Engineer: The target is the peptidase M17 leucyl aminopeptidase N-terminal domain-containing protein from a Deltaproteobacteria bacterium.

Target sequence: MTVESENQPPLRNAALRSADEVLLDSELPSLLVCSIFEDQRPLKGVAGALDWRLKGFLSRFVMNGHITGAHDEFVYVPIKHQGDVRHLMLVGLGAERGRRQSEVMLANLAQRVCAMNFKRVAVSRSSFPFLDESRIKKALKGVEVEITQ

Starting minibinder: SFSAFFNALGAINKILDEGGEDAEEARALKEILLSKAGIIELPDEEFPGEDDEWPPEDADDEVFAKAYRKFEEYEKKHPELYPDPPLAKSRQ

Here is the predicted structure of the unmutated complex.
């Protein structure tokens, strides 16, 4: 008889769900926050994987200029999937090499997210690479926060 | 405006959270509000490459570009599946 080891999976990969899985496959849908760079084309990483699950809609919005990835750009994208609405917030990080300060963007994000009154928010780890999980959770006080890949 | 939109969405979400007799009307109002934001409706139909795995993050740009060309070709054949709705956005 073996005990399931679900309490703490290996630190490097089993503890964090992918952003696209949280957005589209979660039974308790909430707001997913994901970042996008102004100059990373094609989309890659988490944004690219998300766009793949979204059948290319994000890349289309980028080509049309609806989403640019400019620093401090916030775009809300409600997605109807299998009779349910999923909620995506895209945060522009500007140029990939620019490495702008994430703390200012976190404060701006928190203001917008808290106004929306979602009980649960998921934040992609890549969205705030210089901040730890406790900082993100503190900024989103009153919201249950999950950190995704 | 952008702030007004999120404040309205927040008020509606609060009513839904409380679950009282106004919840049905709040759900209807939410649908209307989200339509103004430009809801993306993901088609239920299988798309080319739906079962493919996304390229590894360290793959060459050409691998990613090849993956996206499948969607570009499908969009050309089915432009009605790719509407261009407005999106709620703000920028610094």
């Amino acid at each position: 008889m073996t005990v399931e080891s679900e309490n703490q999976p290996p630190l490097r990969n089993a503890a964090l769900r992918s952003a696209d899985e949280v957005l589209l496959d979660s039974e308790l849908p909430s707001l997913l926050v994901c970042s996008i760079f102004e100059d990373q084309r094609p989309l890659k990483g988490v944004a690219g994987a998300l766009d793949w699950r979204l059948k290319g809609f994000l890349s289309r919005f980028v080509m049309n200029g609806h989403i640019t990835g400019a620093h401090d750009e916030f775009v809300y994208v409600p997605i109807k999937h299998q009779g349910d609405v999923r909620h995506l917030m895209l945060v522009g990080l500007g140029a990939e090499r620019g490495r702008r300060q994430s703390e200012v963007m976190l404060a701006n994000l928190a203001q917008r997210v808290c106004a929306m009154n979602f009980k649960r928010v998921a934040v992609s780890r890549s969205s705030f690479p210089f901040l730890d999980e406790s900082r993100i959770k503190k900024a989103l006080k009153g919201v249950e926060v999950e950190i995704t890949q | 405006s952008f702030s007004a939109f999120f404040n309205a969405l927040g008020a509606i979400n609060k009513i839904l959270d409380e679950g009282g007799e106004d919840a049905e009307e709040a759900r209807a109002l939410k649908e209307i509000l989200l339509s103004k934001a430009g809801i993306i409706e993901l088609p239920d139909e299988e798309f080319p490459g739906e079962d493919d795995e996304w390229p590894p993050e360290d793959a060459d740009d050409e691998v990613f570009a090849k993956a996206y060309r499948k969607f570009e070709e499908y969009e050309k054949k089915h432009p009605e599946l790719y509407p261009d709705p407005p999106l709620a956005k703000s920028r610094q």

Analyst: Every structure and binding outcome here is computed, and nothing is measured.

Engineer: Do the swaps Phe2Leu and Lys89Pro make the binder bind the target better?

Analyst: No, predicted binding stays about the same. In the binder's first helix, Leu2 only grazes target Arg112, where phenylalanine rests. In the tail, Pro89 gives up lysine's contacts with target His66, Glu73 and Val75. New contacts elsewhere may compensate. The starting design remains the current lead.

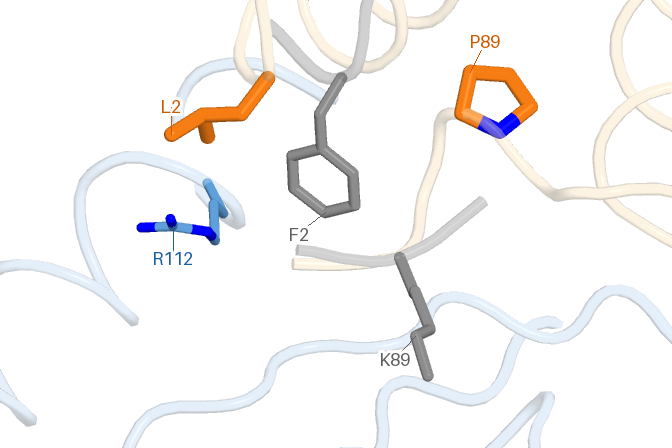
Lys89Pro and Phe2Leu with target Arg112, the old binder overlaid on the new pose, with old side chains gray, new ones orange and target residues blue. Only one of the repeated predictions is pictured each time, with dashes for its possible hydrogen bonds; the description keeps to bonds found in a majority of the models.

Engineer: Sort Glu75Arg into one of three bins: stronger binder, weaker binder or no change.

Analyst: No predicted change, so it is not kept. Glu75, in the binder's third helix, forms a salt bridge with target Arg60. Arginine loses that pairing but still lies against Arg60 and hydrogen-bonds to target Ser59 and the Gly56 backbone, perhaps an even trade.

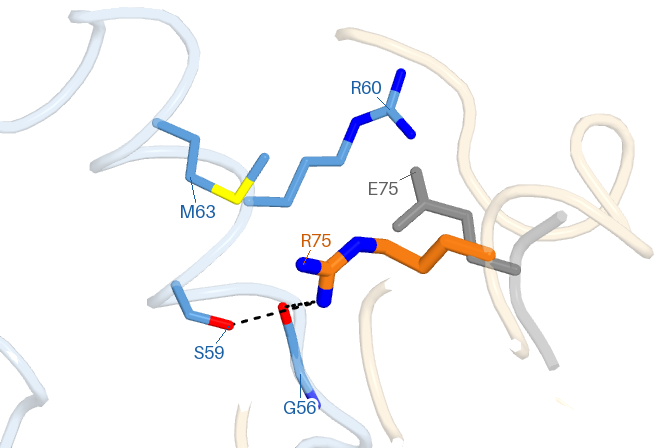
Glu75Arg with target Gly56, Ser59, Arg60 and Met63.

Engineer: Does Gly49Val give better affinity than the current lead has?

Analyst: No, modelled affinity is about equal. Gly49, in the binder's long middle loop, only brushes target Trp52, and valine finds no lasting partner for its added bulk.

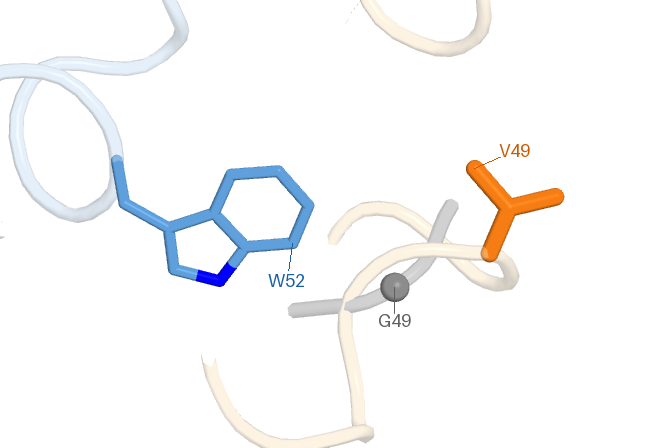
Gly49Val with target Trp52.

Engineer: Is the Glu75Asp variant a weaker or stronger partner for the target?

Analyst: Weaker, the prediction suggests. Aspartate keeps the charge but is a carbon shorter, and the salt bridge to target Arg60 fades to a glancing contact. Binder Phe71 also loses target Lys55. Since the long, oppositely charged arginine is tolerated, reach seems to matter more than charge here.

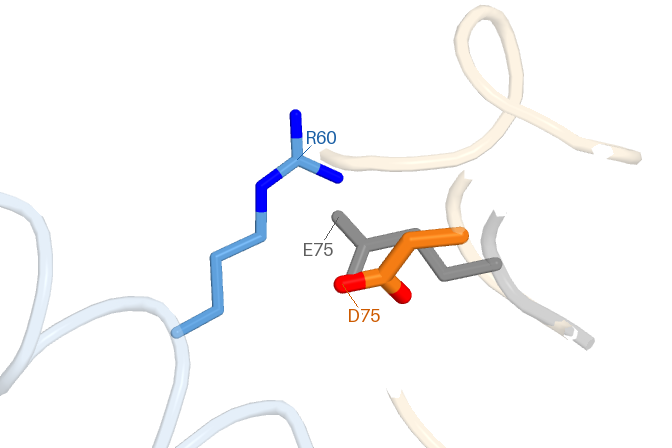
Glu75Asp with target Arg60.

Engineer: Could Leu81Tyr with Gln92Ile boost binding?

Analyst: No, it is expected to stay level. Either side chain at binder loop position 81 merely skims target Phe57. At the binder's tip, Ile92 keeps target Asp72 and adds Asn108, without evident benefit.

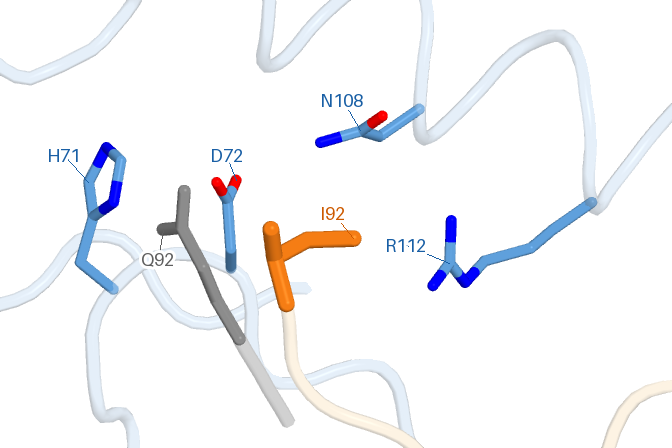
Gln92Ile with target His71, Asp72, Asn108 and Arg112.

Engineer: Do Glu41Ile, Gly49Pro, Trp54Leu and Lys89Arg together improve binding?

Analyst: No, predicted binding is far worse. In the current lead, binder Glu41 lies against target Lys80, binder Trp54 covers target Gly48, Ala49 and Trp52, and binder Lys89 pairs with target Glu73. The variant cannot be placed reliably on the target, so its contacts offer no explanation, and no single swap can be blamed.

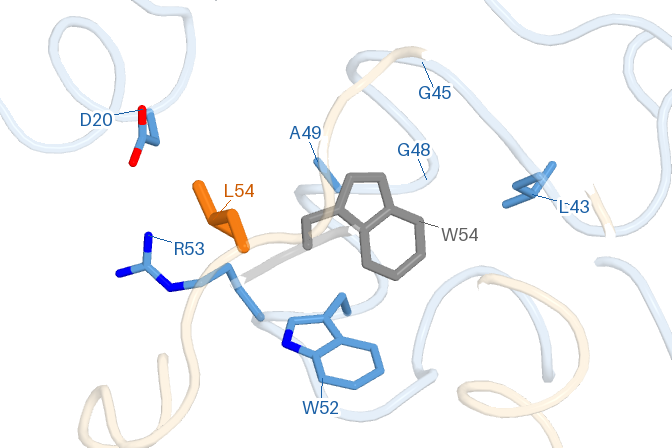
Trp54Leu with target residues including Gly48, Ala49 and Trp52.

Engineer: Which bin does Phe47Glu belong in: stronger, weaker or no change?

Analyst: No change, as modelled. Phe47 in the binder's middle loop leans on target Lys55. Glutamate could in principle pair with that lysine, but it makes no stable contact. An opposite charge nearby does not guarantee a salt bridge.

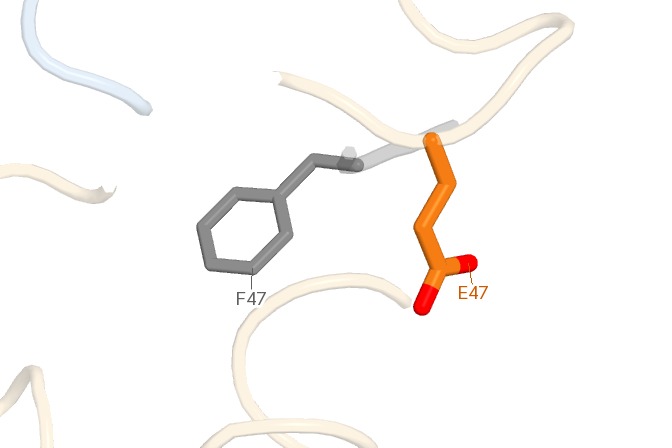
Phe47Glu, with the old binder overlaid on the new pose and no target residue near enough to draw.

Engineer: Does Gly49Pro alone give better affinity than the current lead has?

Analyst: No, computed affinity is about equal. Proline loses glycine's faint touch on target Trp52, while binder Phe47 gains a backbone hydrogen bond to target Lys55. The loop apparently accepts a rigid residue, so this swap alone does not explain the large drop in the earlier variant containing it.

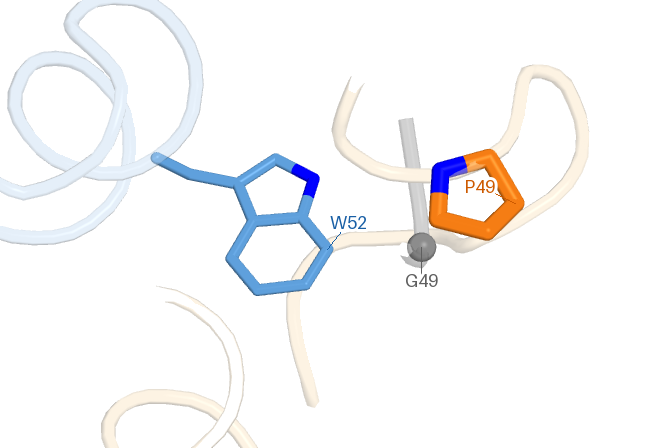
Gly49Pro with target Trp52.

Engineer: Is the variant with Phe2Tyr and Phe6Leu a weaker or stronger partner?

Analyst: Apparently neither, by prediction. In the binder's first helix, Tyr2 still rests on target Arg112. Binder Phe6 meets target Tyr76, Met89 and Met116, whereas leucine meets Arg112 and Met116. An aromatic ring at position 6 thus seems dispensable.

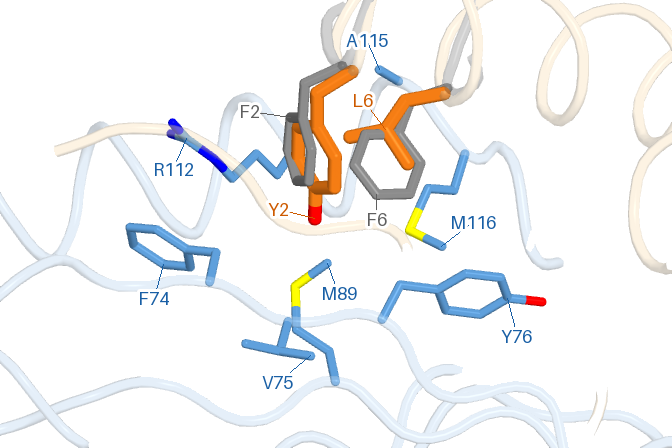
Phe6Leu and Phe2Tyr with target residues including Tyr76, Met89, Arg112 and Met116.

Engineer: Could Leu81Met strengthen the binder's hold?

Analyst: No, predicted binding stays level. Methionine, like leucine and tyrosine, hardly reaches target Phe57, which suggests this position is peripheral to the interface.

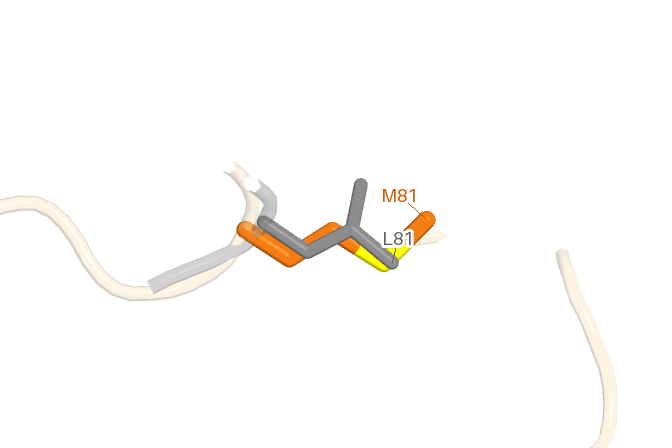
Leu81Met, with no target residue close enough to show.

Engineer: Do Phe2Val, Phe5Tyr, Leu42Phe and Ala67Ser make it bind better?

Analyst: No, modelled binding is about the same, so the starting design is still the current lead. Val2 loses target Arg112, while Tyr5 and Ser67 preserve the contacts with target Tyr76 and Trp52, respectively. In the binder's middle loop, Phe42 keeps target Leu54 and Phe57 and adds Lys55, but loses Ile79, His81 and the backbone pairing with Lys80. The individual effects cannot be separated.

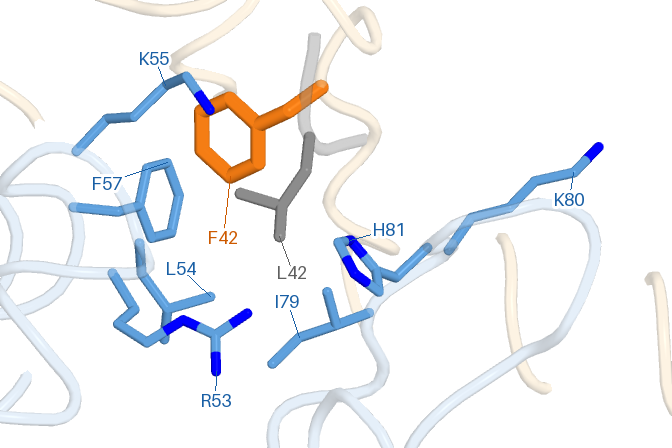
Leu42Phe with target residues including Leu54, Lys55, Phe57 and Lys80.

Engineer: How would you sort Phe6Val: stronger, weaker or no change?

Analyst: A stronger binder, as predicted, and it becomes the current lead. Valine leaves target Tyr76 and Met89 and sits against Arg112, Ala115 and Met116 on a target helix. A compact, branched side chain may fit that surface better than phenylalanine or leucine, though leucine appears only alongside another swap. In the tail, binder Ser90 gains a hydrogen bond to the target Phe74 backbone, and binder Lys89 trades its salt bridge with target Glu73 for a hydrogen bond to His66.

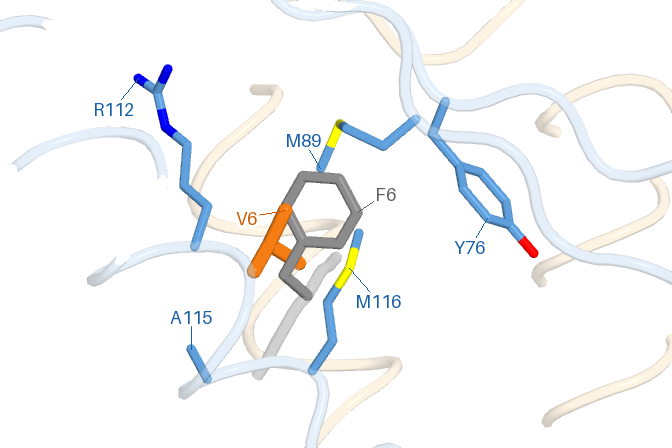
Phe6Val with target Tyr76, Met89, Arg112, Ala115 and Met116.

Engineer: Do Trp54Leu and Ser90Thr give better affinity than the current lead has?

Analyst: Yes, better predicted affinity, and both carry forward. Leu54 covers target Gly48, Ala49 and Trp52 as tryptophan does, so a smaller hydrophobic group seems sufficient. Thr90 retains serine's hydrogen bonds to the target Phe74 backbone. Elsewhere, binder Ala67 gains contact with target Trp52. The swapped residues' unchanged contacts do not explain the gain, and neither earns sole credit. Still, Trp54Leu also belongs to the far poorer variant earlier, so a losing combination need not rule out its parts.

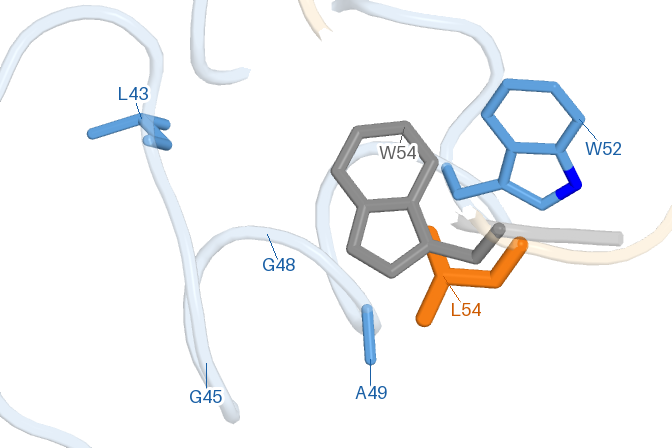
Trp54Leu with target Leu43, Gly45, Gly48, Ala49 and Trp52.

Engineer: Is the variant with Pro86Thr and Lys89Trp a weaker or stronger partner?

Analyst: Weaker, it appears from the prediction, so neither is kept. Thr86 loses proline's slight touch on target His66. Trp89 keeps target Val75 and adds Phe61 and Val77, but drops lysine's hydrogen bond to the His66 backbone. The extra hydrophobic contact may not repay the losses, though either swap could be responsible.

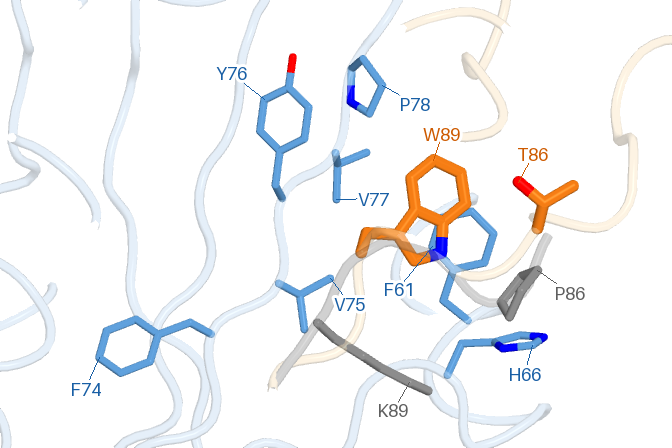
Lys89Trp and Pro86Thr with target residues including Phe61, His66, Val75 and Val77.

Engineer: Could Ser3Asp, Ile39Leu, Glu57Asp and Leu87Ser boost binding?

Analyst: Yes, they are expected to, and this variant becomes the current lead. In the binder's first helix, Asp3 forms a salt bridge with target Arg112, where serine has no regular partner. In the middle loop, Leu39 adds target Ile79 to its contacts with Pro78, Lys80 and Val85. Binder Asp57 replaces simple contact with target Gly45 by a hydrogen bond to that residue's backbone, and its own backbone bonds to target Lys44.

Meanwhile, binder Ser87 surrenders leucine's contacts with target Phe61, His66, Ile67 and Val75. The new interactions plausibly outweigh this, but the credit belongs to the set.

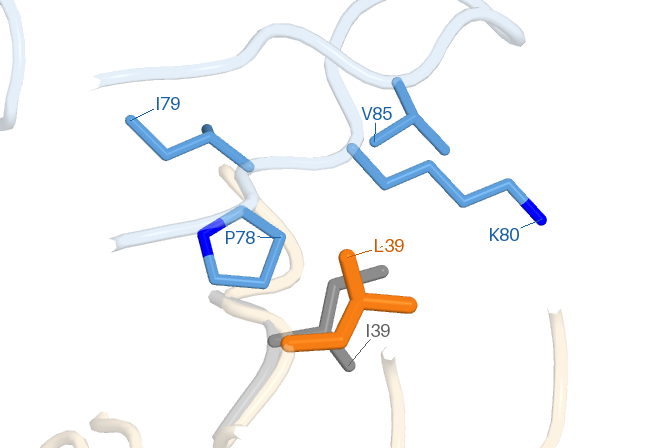
Ile39Leu with target Pro78, Ile79, Lys80 and Val85.

Engineer: Does Lys89Thr make the binder bind better?

Analyst: No, it is predicted to bind worse, so lysine stays. Threonine loses both the hydrogen bond to the target His66 backbone and the contact with Val75, and binder Pro83 and Pro85 come away from target Phe61. Lysine's reach may help seat this tail. That probably depends on context, since Lys89Pro with Phe2Leu is tolerated in the starting design.

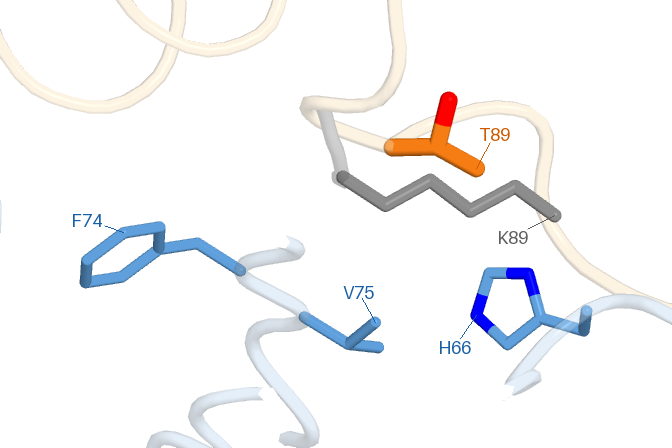
Lys89Thr with target His66, Phe74 and Val75.

Engineer: Do Asp17Glu and Ala67Met give better affinity than the current lead has?

Analyst: No, computed affinity is about equal, and neither carries forward. Glu17 in the binder's first helix maintains the salt bridge with target Lys119, and Met67 in its third helix touches target Trp52 as alanine does. The longer side chains find no new partners.

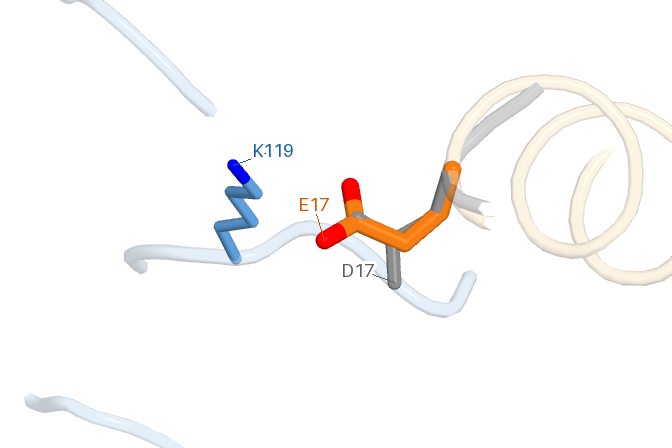
Asp17Glu with target Lys119.

Engineer: Which design comes out best overall?

Analyst: The one carrying Ser3Asp, Phe6Val, Ile39Leu, Trp54Leu, Glu57Asp, Leu87Ser and Ser90Thr. It is predicted to bind far better than the starting design, and its interface is modelled with confidence.

Final sequence: SFDAFVNALGAINKILDEGGEDAEEARALKEILLSKAGLIELPDEEFPGEDDELPPDDADDEVFAKAYRKFEEYEKKHPELYPDPPSAKTRQ

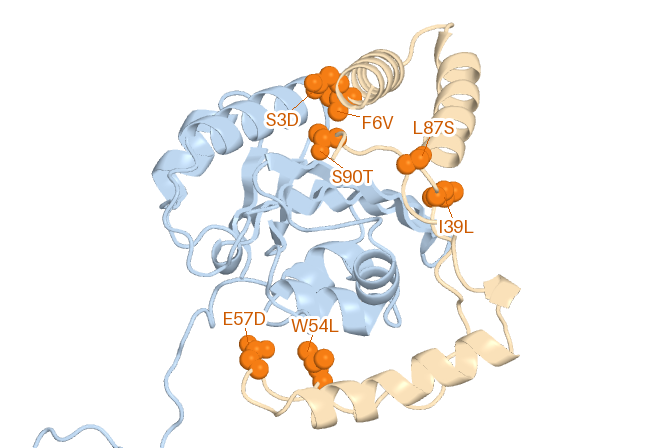
The whole final complex, with the target pale blue, the binder pale orange and side chains that differ from the start as orange spheres.

Engineer: What does this target want from a binder?

Analyst: On the binder's first helix, the predictions favor compact valine at position 6 against target Ala115 and Met116, the only gain traced to a single swap. The best design flanks it with acidic residues at 3 and 17, facing target Arg112 and Lys119.

In the middle loop, the favored design lays hydrophobic side chains at 39, 40 and 42 along the target strand around Ile79, with backbone hydrogen bonds to Pro78 and Lys80. Binder Leu54 and the third helix's aromatic Tyr68 and Phe71 gather around target Trp52, while binder Asp57 hydrogen-bonds to the target's Lys44 and Gly45. Position 75 appears to need a long polar side chain to reach target Arg60. In the tail, binder positions 88 and 90 pair backbone to backbone with target Tyr76 and Phe74, and lysine is favored at 89, reaching target His66.

The predictions argue against shortening 75 to aspartate, placing threonine at 89, pairing Pro86Thr with Lys89Trp, and especially combining Glu41Ile, Gly49Pro, Trp54Leu and Lys89Arg. They show no benefit from the swaps made alone at binder positions 47, 49 and 81, where the new side chains scarcely meet the target.